# Editing a nanobody against a putative restriction endonuclease domain

Our target was a putative restriction endonuclease domain-containing protein from Campylobacterota.

Target sequence: MQYDNFPYYTIEDYVQWEDRWELIGGVAYAMAPAPYPRHQNVVVNIVYELKKNLDCGTKNCKVFVSPIDWRINSNTVVQPDVAIFCEAGDLQYFTLAPPLIVEVLSRSTALKDVTTKYQLYEAQGVEYYIIIEPNTQIADIFRLVEGRYTLQKKATKEDSYTFEMFQCKAAVDFGLVFED

Starting nanobody, numbered sequentially along the chain: QVQLVESGGGLVQAGGSLRLSCAASGRTSSIVGMGWFRQAQGKEREFVATINFIYNFTYYTNSVKGRFTISRDDATNTVYLQMNSLKPEDTAIYYCAAAEKLSGLLPVEESDYDYWGQGTQVTVSS

The two are predicted to dock like this:
Amino acid sequence: MQYDNFPYYTIEDYVQWEDRWELIGGVAYAMAPAPYPRHQNVVVNIVYELKKNLDCGTKNCKVFVSPIDWRINSNTVVQPDVAIFCEAGDLQYFTLAPPLIVEVLSRSTALKDVTTKYQLYEAQGVEYYIIIEPNTQIADIFRLVEGRYTLQKKATKEDSYTFEMFQCKAAVDFGLVFED
Amino acid sequence: QVQLVESGGGLVQAGGSLRLSCAASGRTSSIVGMGWFRQAQGKEREFVATINFIYNFTYYTNSVKGRFTISRDDATNTVYLQMNSLKPEDTAIYYCAAAEKLSGLLPVEESDYDYWGQGTQVTVSS
Repeated sequence: MQYDNFPYYTIEDYVQWEDRWELIGGVAYAMAPAPYPRHQNVVVNIVYELKKNLDCGTKNCKVFVSPIDWRINSNTVVQPDVAIFCEAGDLQYFTLAPPLIVEVLSRSTALKDVTTKYQLYEAQGVEYYIIIEPNTQIADIFRLVEGRYTLQKKATKEDSYTFEMFQCKAAVDFGLVFED
Repeated sequence: QVQLVESGGGLVQAGGSLRLSCAASGRTSSIVGMGWFRQAQGKEREFVATINFIYNFTYYTNSVKGRFTISRDDATNTVYLQMNSLKPEDTAIYYCAAAEKLSGLLPVEESDYDYWGQGTQVTVSS
């Protein structure tokens, strides 16, 4: 894709928009109006598993679901489907990299999730990036190892995985994530 | 019903480059991904690189990231592996593989692939 001929936007532009958008490297991406039920069910289930099993000791980390802004820099704002944020504050957005992001694939977002966001989250130091394909019921779990994402597991409904983030742990039973 | 033919292997000095090709023929419209595996003498066959045709997503084993590039020519049903900055430890038989069904985003295991080529030898001298 050639970006030289596209409009370039900043956060100052983004905050004036009325519809839901993401802004990545100055390029605006419209958010889908509503995902289909299987996408939503997977999101709800993994949020429940993460929230139920999140153990951060004394650190104040919480599980969030879209819409929530992570403002990375002057030309980049994303809204992950699910994220764990450990940032305290009164702002209506987050600025620090979350240790864990989940994106559940949909027809309208799949290319962005597996190309643009993959590279962005790797560069920003997001420790775990989980990409879930709801139709095949497989979660591809990536962990940042020496600055690069390494596939840790292709989790199916028969798998469990414990995410060991810097200050937190969360166990997820993917049988429960993909439960009908 | 799919045949895979690898080419481009050979002997090269360390630091050199080779380009492997894998041409698919037969009922290729059902293929949704292709990849490369390698087997060094006395070792198990290991994953090298894959390309998911649905999302054009590529993934590489850590030891080749930044040195190898997998690519696809849709017009000829050919997948390439460009291997740069070759090291003696890259010496192996390289196998092309094709998948009719995706196993998640990345088919990185041998069981994810339905068809295999005969292999082509790559030897990197020090």

Every structure and binding outcome here was a prediction from modeled complexes, with nothing measured.

## F57I

F57I made predicted binding weaker. In the binder's CDR2 loop, F57 had rested against the target's V114 and Y118. Isoleucine kept the hydrophobic character but gave up the flat ring, which may have mattered on this helical surface. The candidate could not be placed reliably, so its contacts remained unknown.

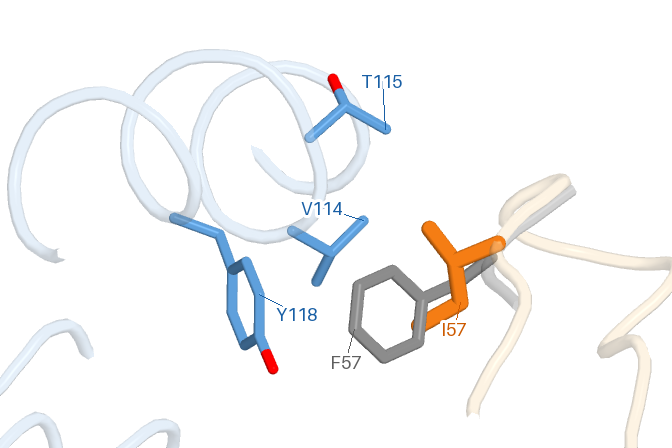
F57I near the target's V114, T115 and Y118, with the old side chain gray, the new one orange and target residues blue. In every panel, a dashed line is a polar contact in that particular model; only those that persist from model to model count as bonds in the text.

## Y59E

For Y59E, the predicted direction of binding was downward. The binder's Y59, also in CDR2, had lain against the target's F142 and L151 and hydrogen-bonded to the backbone of L151. No dependable pose emerged with glutamate, but a charged group was presumably a poor substitute for a ring among those greasy side chains.

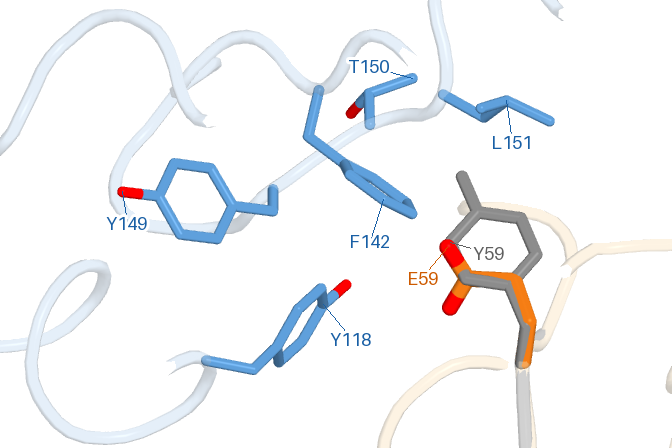
Y59E laid onto the earlier design's pose, with the target's Y118, F142, Y149, T150 and L151.

## F57P

The F57P candidate's predicted affinity seemed lower than the working design's. Proline removed the ring that had met the target's V114 and Y118, and it also restricted the loop's backbone. Either could have hurt, and the pose was too uncertain to separate them.

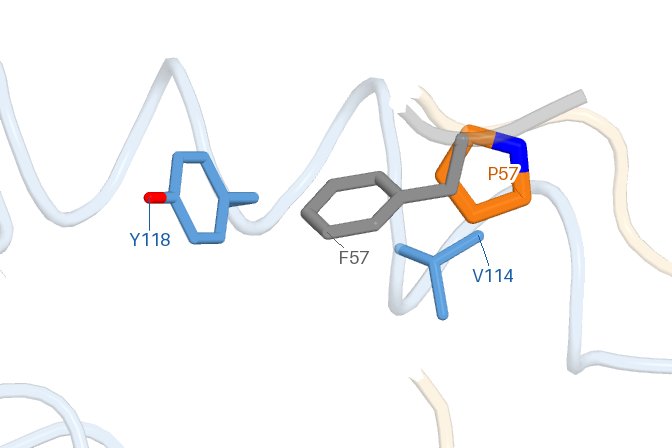
F57P beside the target's V114 and Y118.

## Y59T

Y59T weakened the modeled binding. You might ask whether threonine's hydroxyl could stand in for tyrosine's. It sits much closer to the backbone, however, and probably could neither reach the target's L151 backbone nor cover F142 and L151. Again, the placement was unreliable.

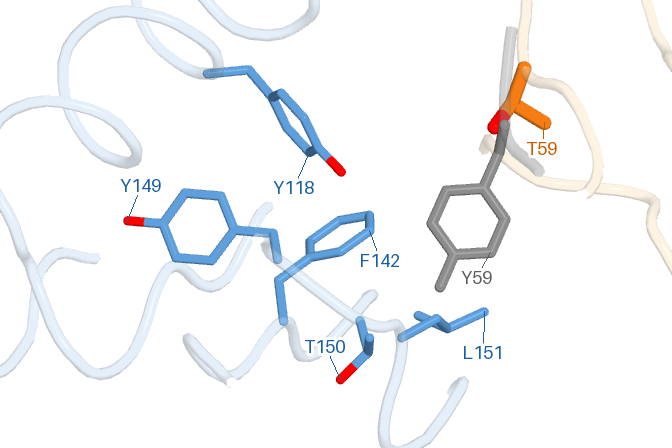
Y59T with the target's Y118, F142, Y149, T150 and L151.

## Y59L

With Y59L, predicted binding went down. Leucine offered a hydrophobic partner for the target's F142 and L151, but no ring and no side-chain hydrogen bond. Although the pose was unresolved, the result suggested that greasiness alone was insufficient. We still had the starting sequence as our working design.

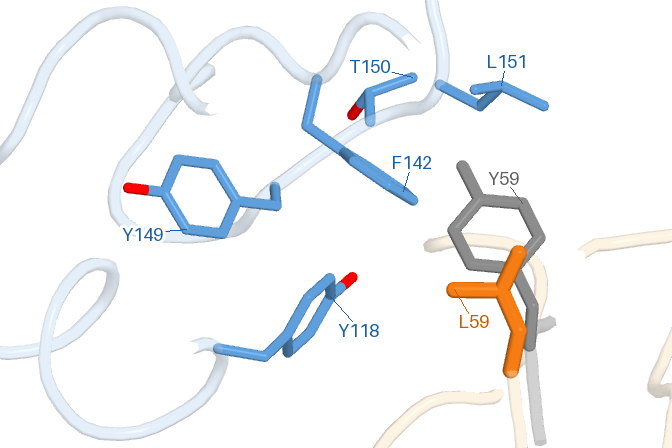
Y59L with the target's Y118, F142, Y149, T150 and L151.

## I54E

Compared with the working design, I54E appeared to have a much higher predicted affinity. Neither residue at this CDR2 position kept a steady contact with the target, and the neighboring Y55 actually lost its contact with the target's L105. The contacts did not explain the gain. We carried I54E forward.

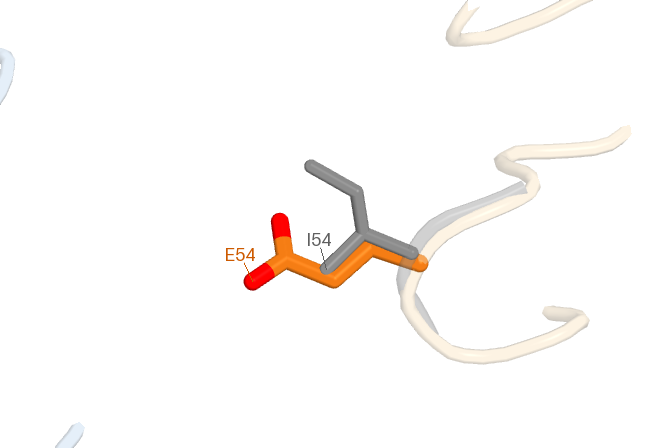
I54E, with no target residue close enough to be drawn.

## P107F

P107F made predicted binding stronger. In CDR3, proline had only grazed the target's K154, and phenylalanine found no steady partner.

But look at what changed elsewhere. The binder's Y55 regained the target's L105, F57 reached T115, and the backbone of G104 hydrogen-bonded to T136. Meanwhile, the binder's L105 stopped leaning against the target's D140, and its D112 lost a salt bridge to K154. Replacing proline may have let the loop settle differently. The working design became I54E+P107F.

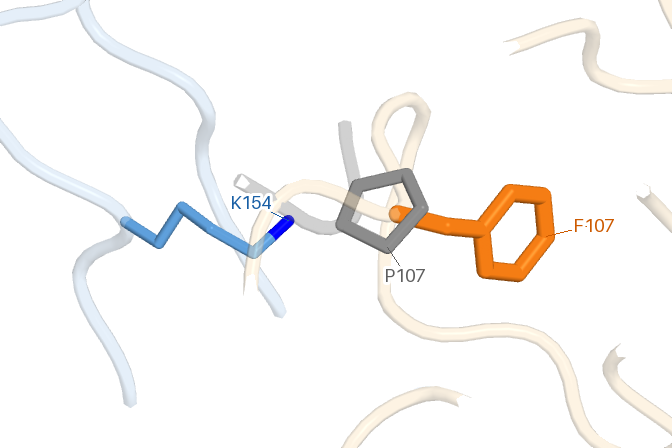
P107F near the target's K154.

## Y55D

For Y55D, predicted binding moved sharply downward. The CDR2 tyrosine had covered the target's L105 and V114, whereas aspartate only brushed V114. A short, negatively charged side chain probably suited this hydrophobic patch badly, especially with the target's acidic E133 nearby.

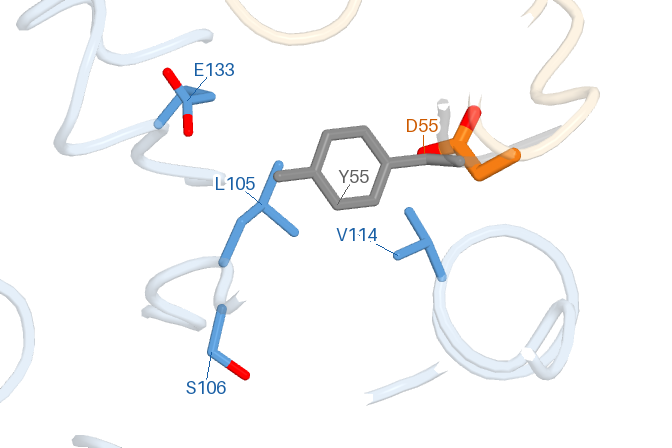
Y55D with the target's L105, S106, V114 and E133.

## Y59V

Y59V seemed to leave predicted affinity far below the working design's, and it gave no trustworthy pose. Valine was short and could not supply tyrosine's hydrogen bond to the target's L151 backbone. Taken with glutamate, threonine and leucine, it suggested that the site beside F142 and L151 favored tyrosine's combination of reach, ring and hydroxyl.

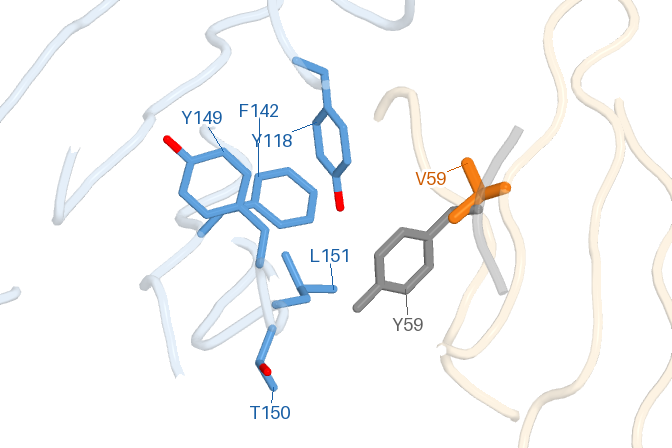
Y59V with the target's Y118, F142, Y149, T150 and L151.

## G104P

G104P made the modeled binding much weaker. This CDR3 glycine had formed a backbone hydrogen bond with the target's T136. Proline lost it and instead pressed against I131, E133, I138, A139 and D140. The binder's S103 also lost its backbone bond to K154, while Y55 shifted from the target's L105 to L111.

Notice that the added contacts did not compensate. Proline's rigid ring and lack of a backbone NH probably disrupted a fit that glycine allowed.

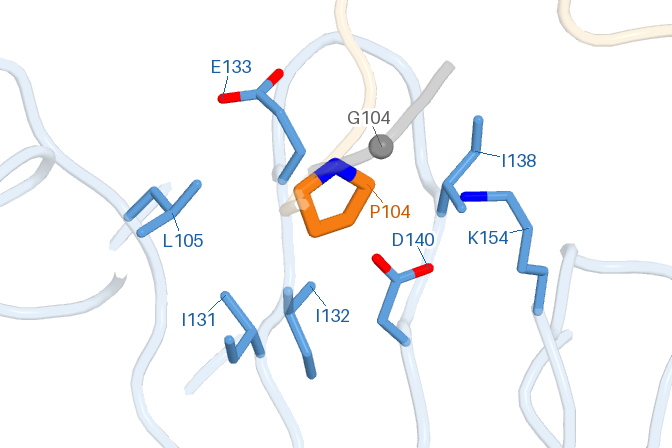
G104P among the target's L105, I131, I132, E133, I138, D140 and K154.

## L105I

With L105I in the binder's CDR3, the predicted direction was upward. Leucine had touched the target's V114 and I131 and made a backbone hydrogen bond to D140. Isoleucine kept all of that and also nestled against D140 and F142. Next door, the binder's L106 gained contact with D140, although F57 let go of T115.

These side chains are isomers, so moving the branch closer to the backbone apparently improved the fit. Our working design was now I54E+P107F+L105I.

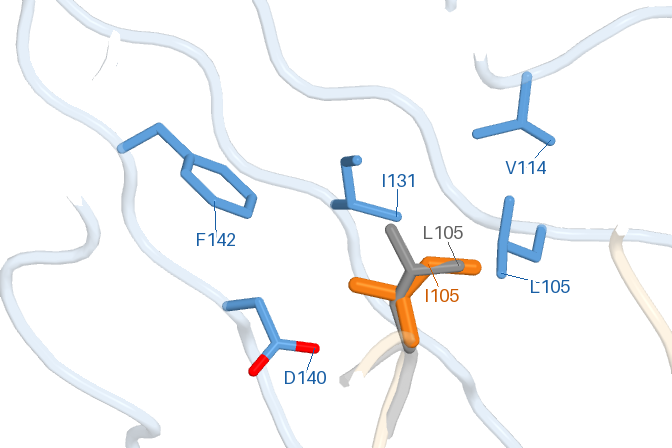
The binder's L105I with the target's L105, V114, I131, D140 and F142.

## I105F

The I105F candidate's computed affinity appeared lower than the working design's. Phenylalanine retained the target's V114, I131 and D140, including the backbone bond, but traded F142 for the target's L105. The binder's F57 regained T115, while N56 lost its backbone bond to T115 and L106 lost contact with D140. The larger ring may have nudged its neighbors out of place.

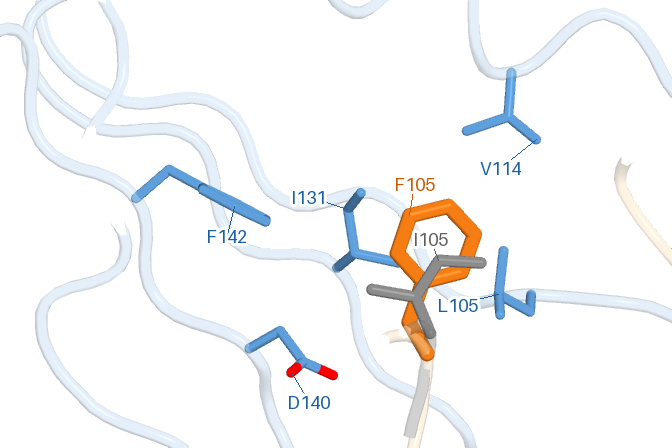
The binder's I105F with the target's L105, V114, I131, D140 and F142.

## F57H

F57H greatly weakened predicted binding. By now, phenylalanine was touching the target's F142 as well as V114 and Y118. Histidine kept V114 and Y118 and added a hydrogen bond to the V114 backbone, but lost F142. In CDR3, the bond from G104 to the target's T136 disappeared, as did L106's contact with D140.

Isoleucine and proline had lacked an aromatic ring, and histidine's was smaller and more polar. The site seemed to favor a large, nonpolar aromatic face.

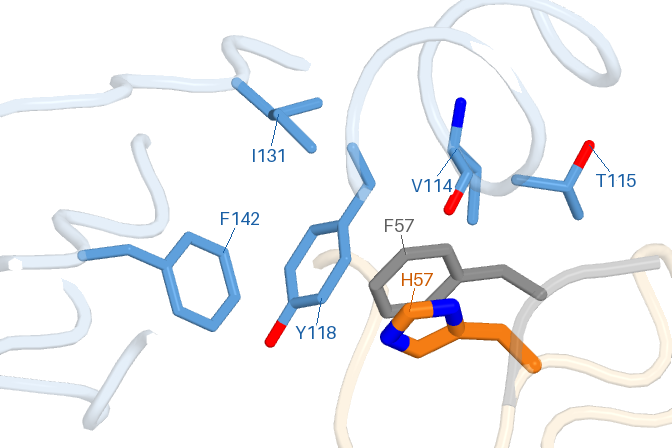
F57H with the target's V114, T115, Y118, I131 and F142.

## E54G

For E54G, predicted binding moved in neither direction to any real extent. Glutamate had no steady target partner, and glycine merely skimmed the target's K112. So the earlier gain at this position may have come from removing isoleucine more than from adding a charge. We kept E54.

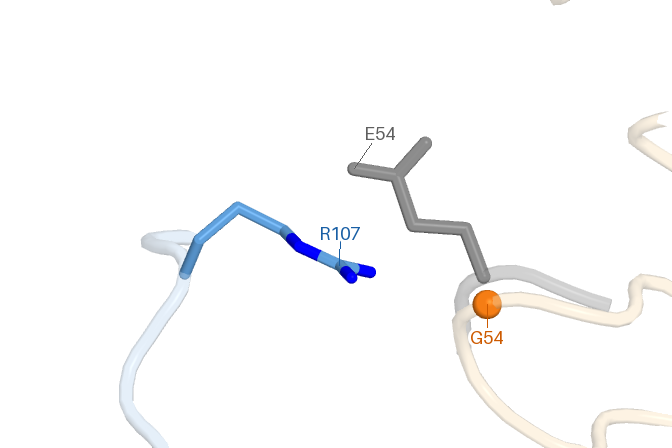
E54G near the target's R107.

## Y55K

Y55K's predicted affinity seemed about the same as the working design's. Tyrosine's contacts with the target's L105 and V114 gave way to light touches on L105, S106 and V114.

Why was lysine tolerated when aspartate was not? Its long hydrocarbon stem may have offered some cover, and its positive charge may have been more comfortable near the target's E133. Evidently the ring was dispensable, though Y55 stayed in the working design.

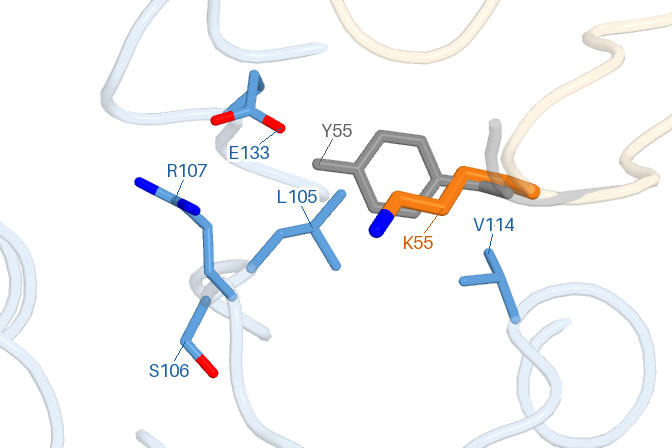
Y55K with the target's L105, S106, R107, V114 and E133.

## N56Y

N56Y made little difference to predicted binding. This CDR2 position hydrogen-bonded to the target's T115 through its backbone, and that bond survived the swap. The new ring leaned against the target's K112, while the binder's Y55 lost V114. Those changes may have offset each other, and we kept N56.

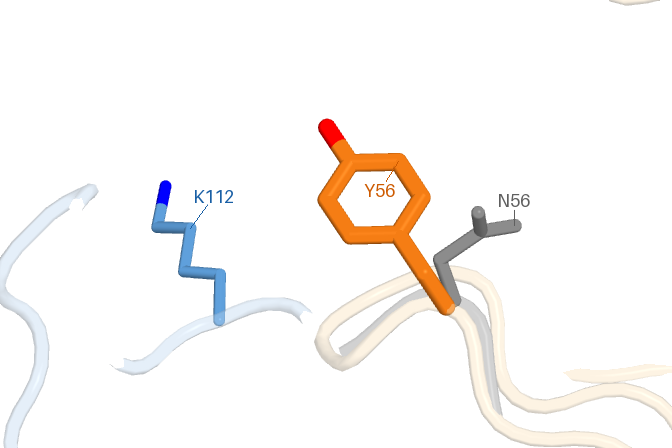
N56Y beside the target's K112.

## L106V

With L106V, the modeled binding stayed roughly level. Valine preserved this CDR3 position's contacts with the target's F142 and L151 and its backbone bond to K154, but no longer reached D140. The binder's F57 picked up T115, and G104 lost its bond to T136. A smaller hydrophobic side chain apparently sufficed, but L106 remained.

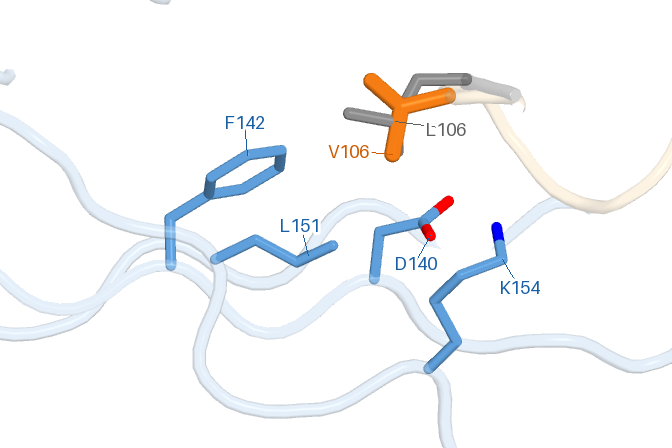
L106V with the target's D140, F142, L151 and K154.

## G104D

Against the working design, G104D appeared to have a far lower predicted affinity. Aspartate touched the target's I138 and K154 and formed a salt bridge with K154, but it also sat close to the like-charged D140.

Glycine's bond to T136 was gone, along with the backbone bonds from the binder's S103 to K154 and from I105 to D140. The binder's Y59 also stopped resting against L151. As with proline, adding a side chain seemed to disturb the loop, here probably with charge repulsion as well.

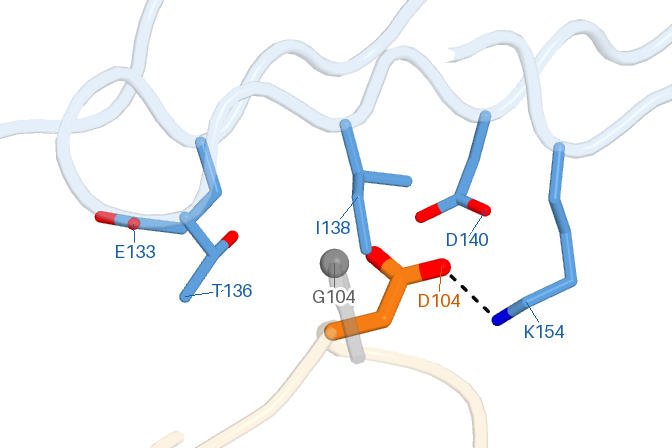
G104D with the target's E133, T136, I138, D140 and K154.

## I54E+P107F+L105I

The best design overall carried I54E+P107F+L105I. It was predicted to bind far better than the start, and its interface was modeled with confidence.

Final sequence: QVQLVESGGGLVQAGGSLRLSCAASGRTSSIVGMGWFRQAQGKEREFVATINFEYNFTYYTNSVKGRFTISRDDATNTVYLQMNSLKPEDTAIYYCAAAEKLSGILFVEESDYDYWGQGTQVTVSS

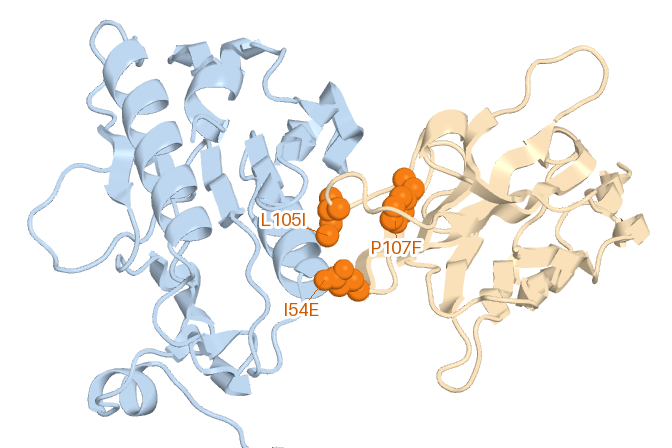
The whole final complex, with the target pale blue, the binder pale orange and the side chains that differ from the start as orange spheres.

So what did this target want? In CDR2, the predictions favored phenylalanine at binder position 57, against the target's V114, Y118 and F142. They favored tyrosine at 59, covering F142 and L151 and bonding to the L151 backbone. Smaller or more polar replacements at 57, and every replacement tried at 59, fared worse. Position 55 accepted tyrosine or lysine, but aspartate was one to avoid.

In CDR3, the predictions favored glycine at 104, isoleucine over leucine or phenylalanine at 105, and either leucine or valine at 106. The backbone from 103 to 106 hydrogen-bonded to the target's T136, D140 and K154, and proline or aspartate at 104 disrupted that arrangement at great predicted cost. The binder's N56, K65 and V108 completed the interface at the target's T115, Y149 and L151, respectively, although K65 and V108 were never varied.

Finally, positions without steady contacts mattered too: the predictions favored glutamate or glycine over isoleucine at 54, and phenylalanine over proline at 107. Throughout, preserving the hydrophobic fit and the CDR3 backbone's arrangement appeared more valuable than adding an isolated hydrogen bond or salt bridge.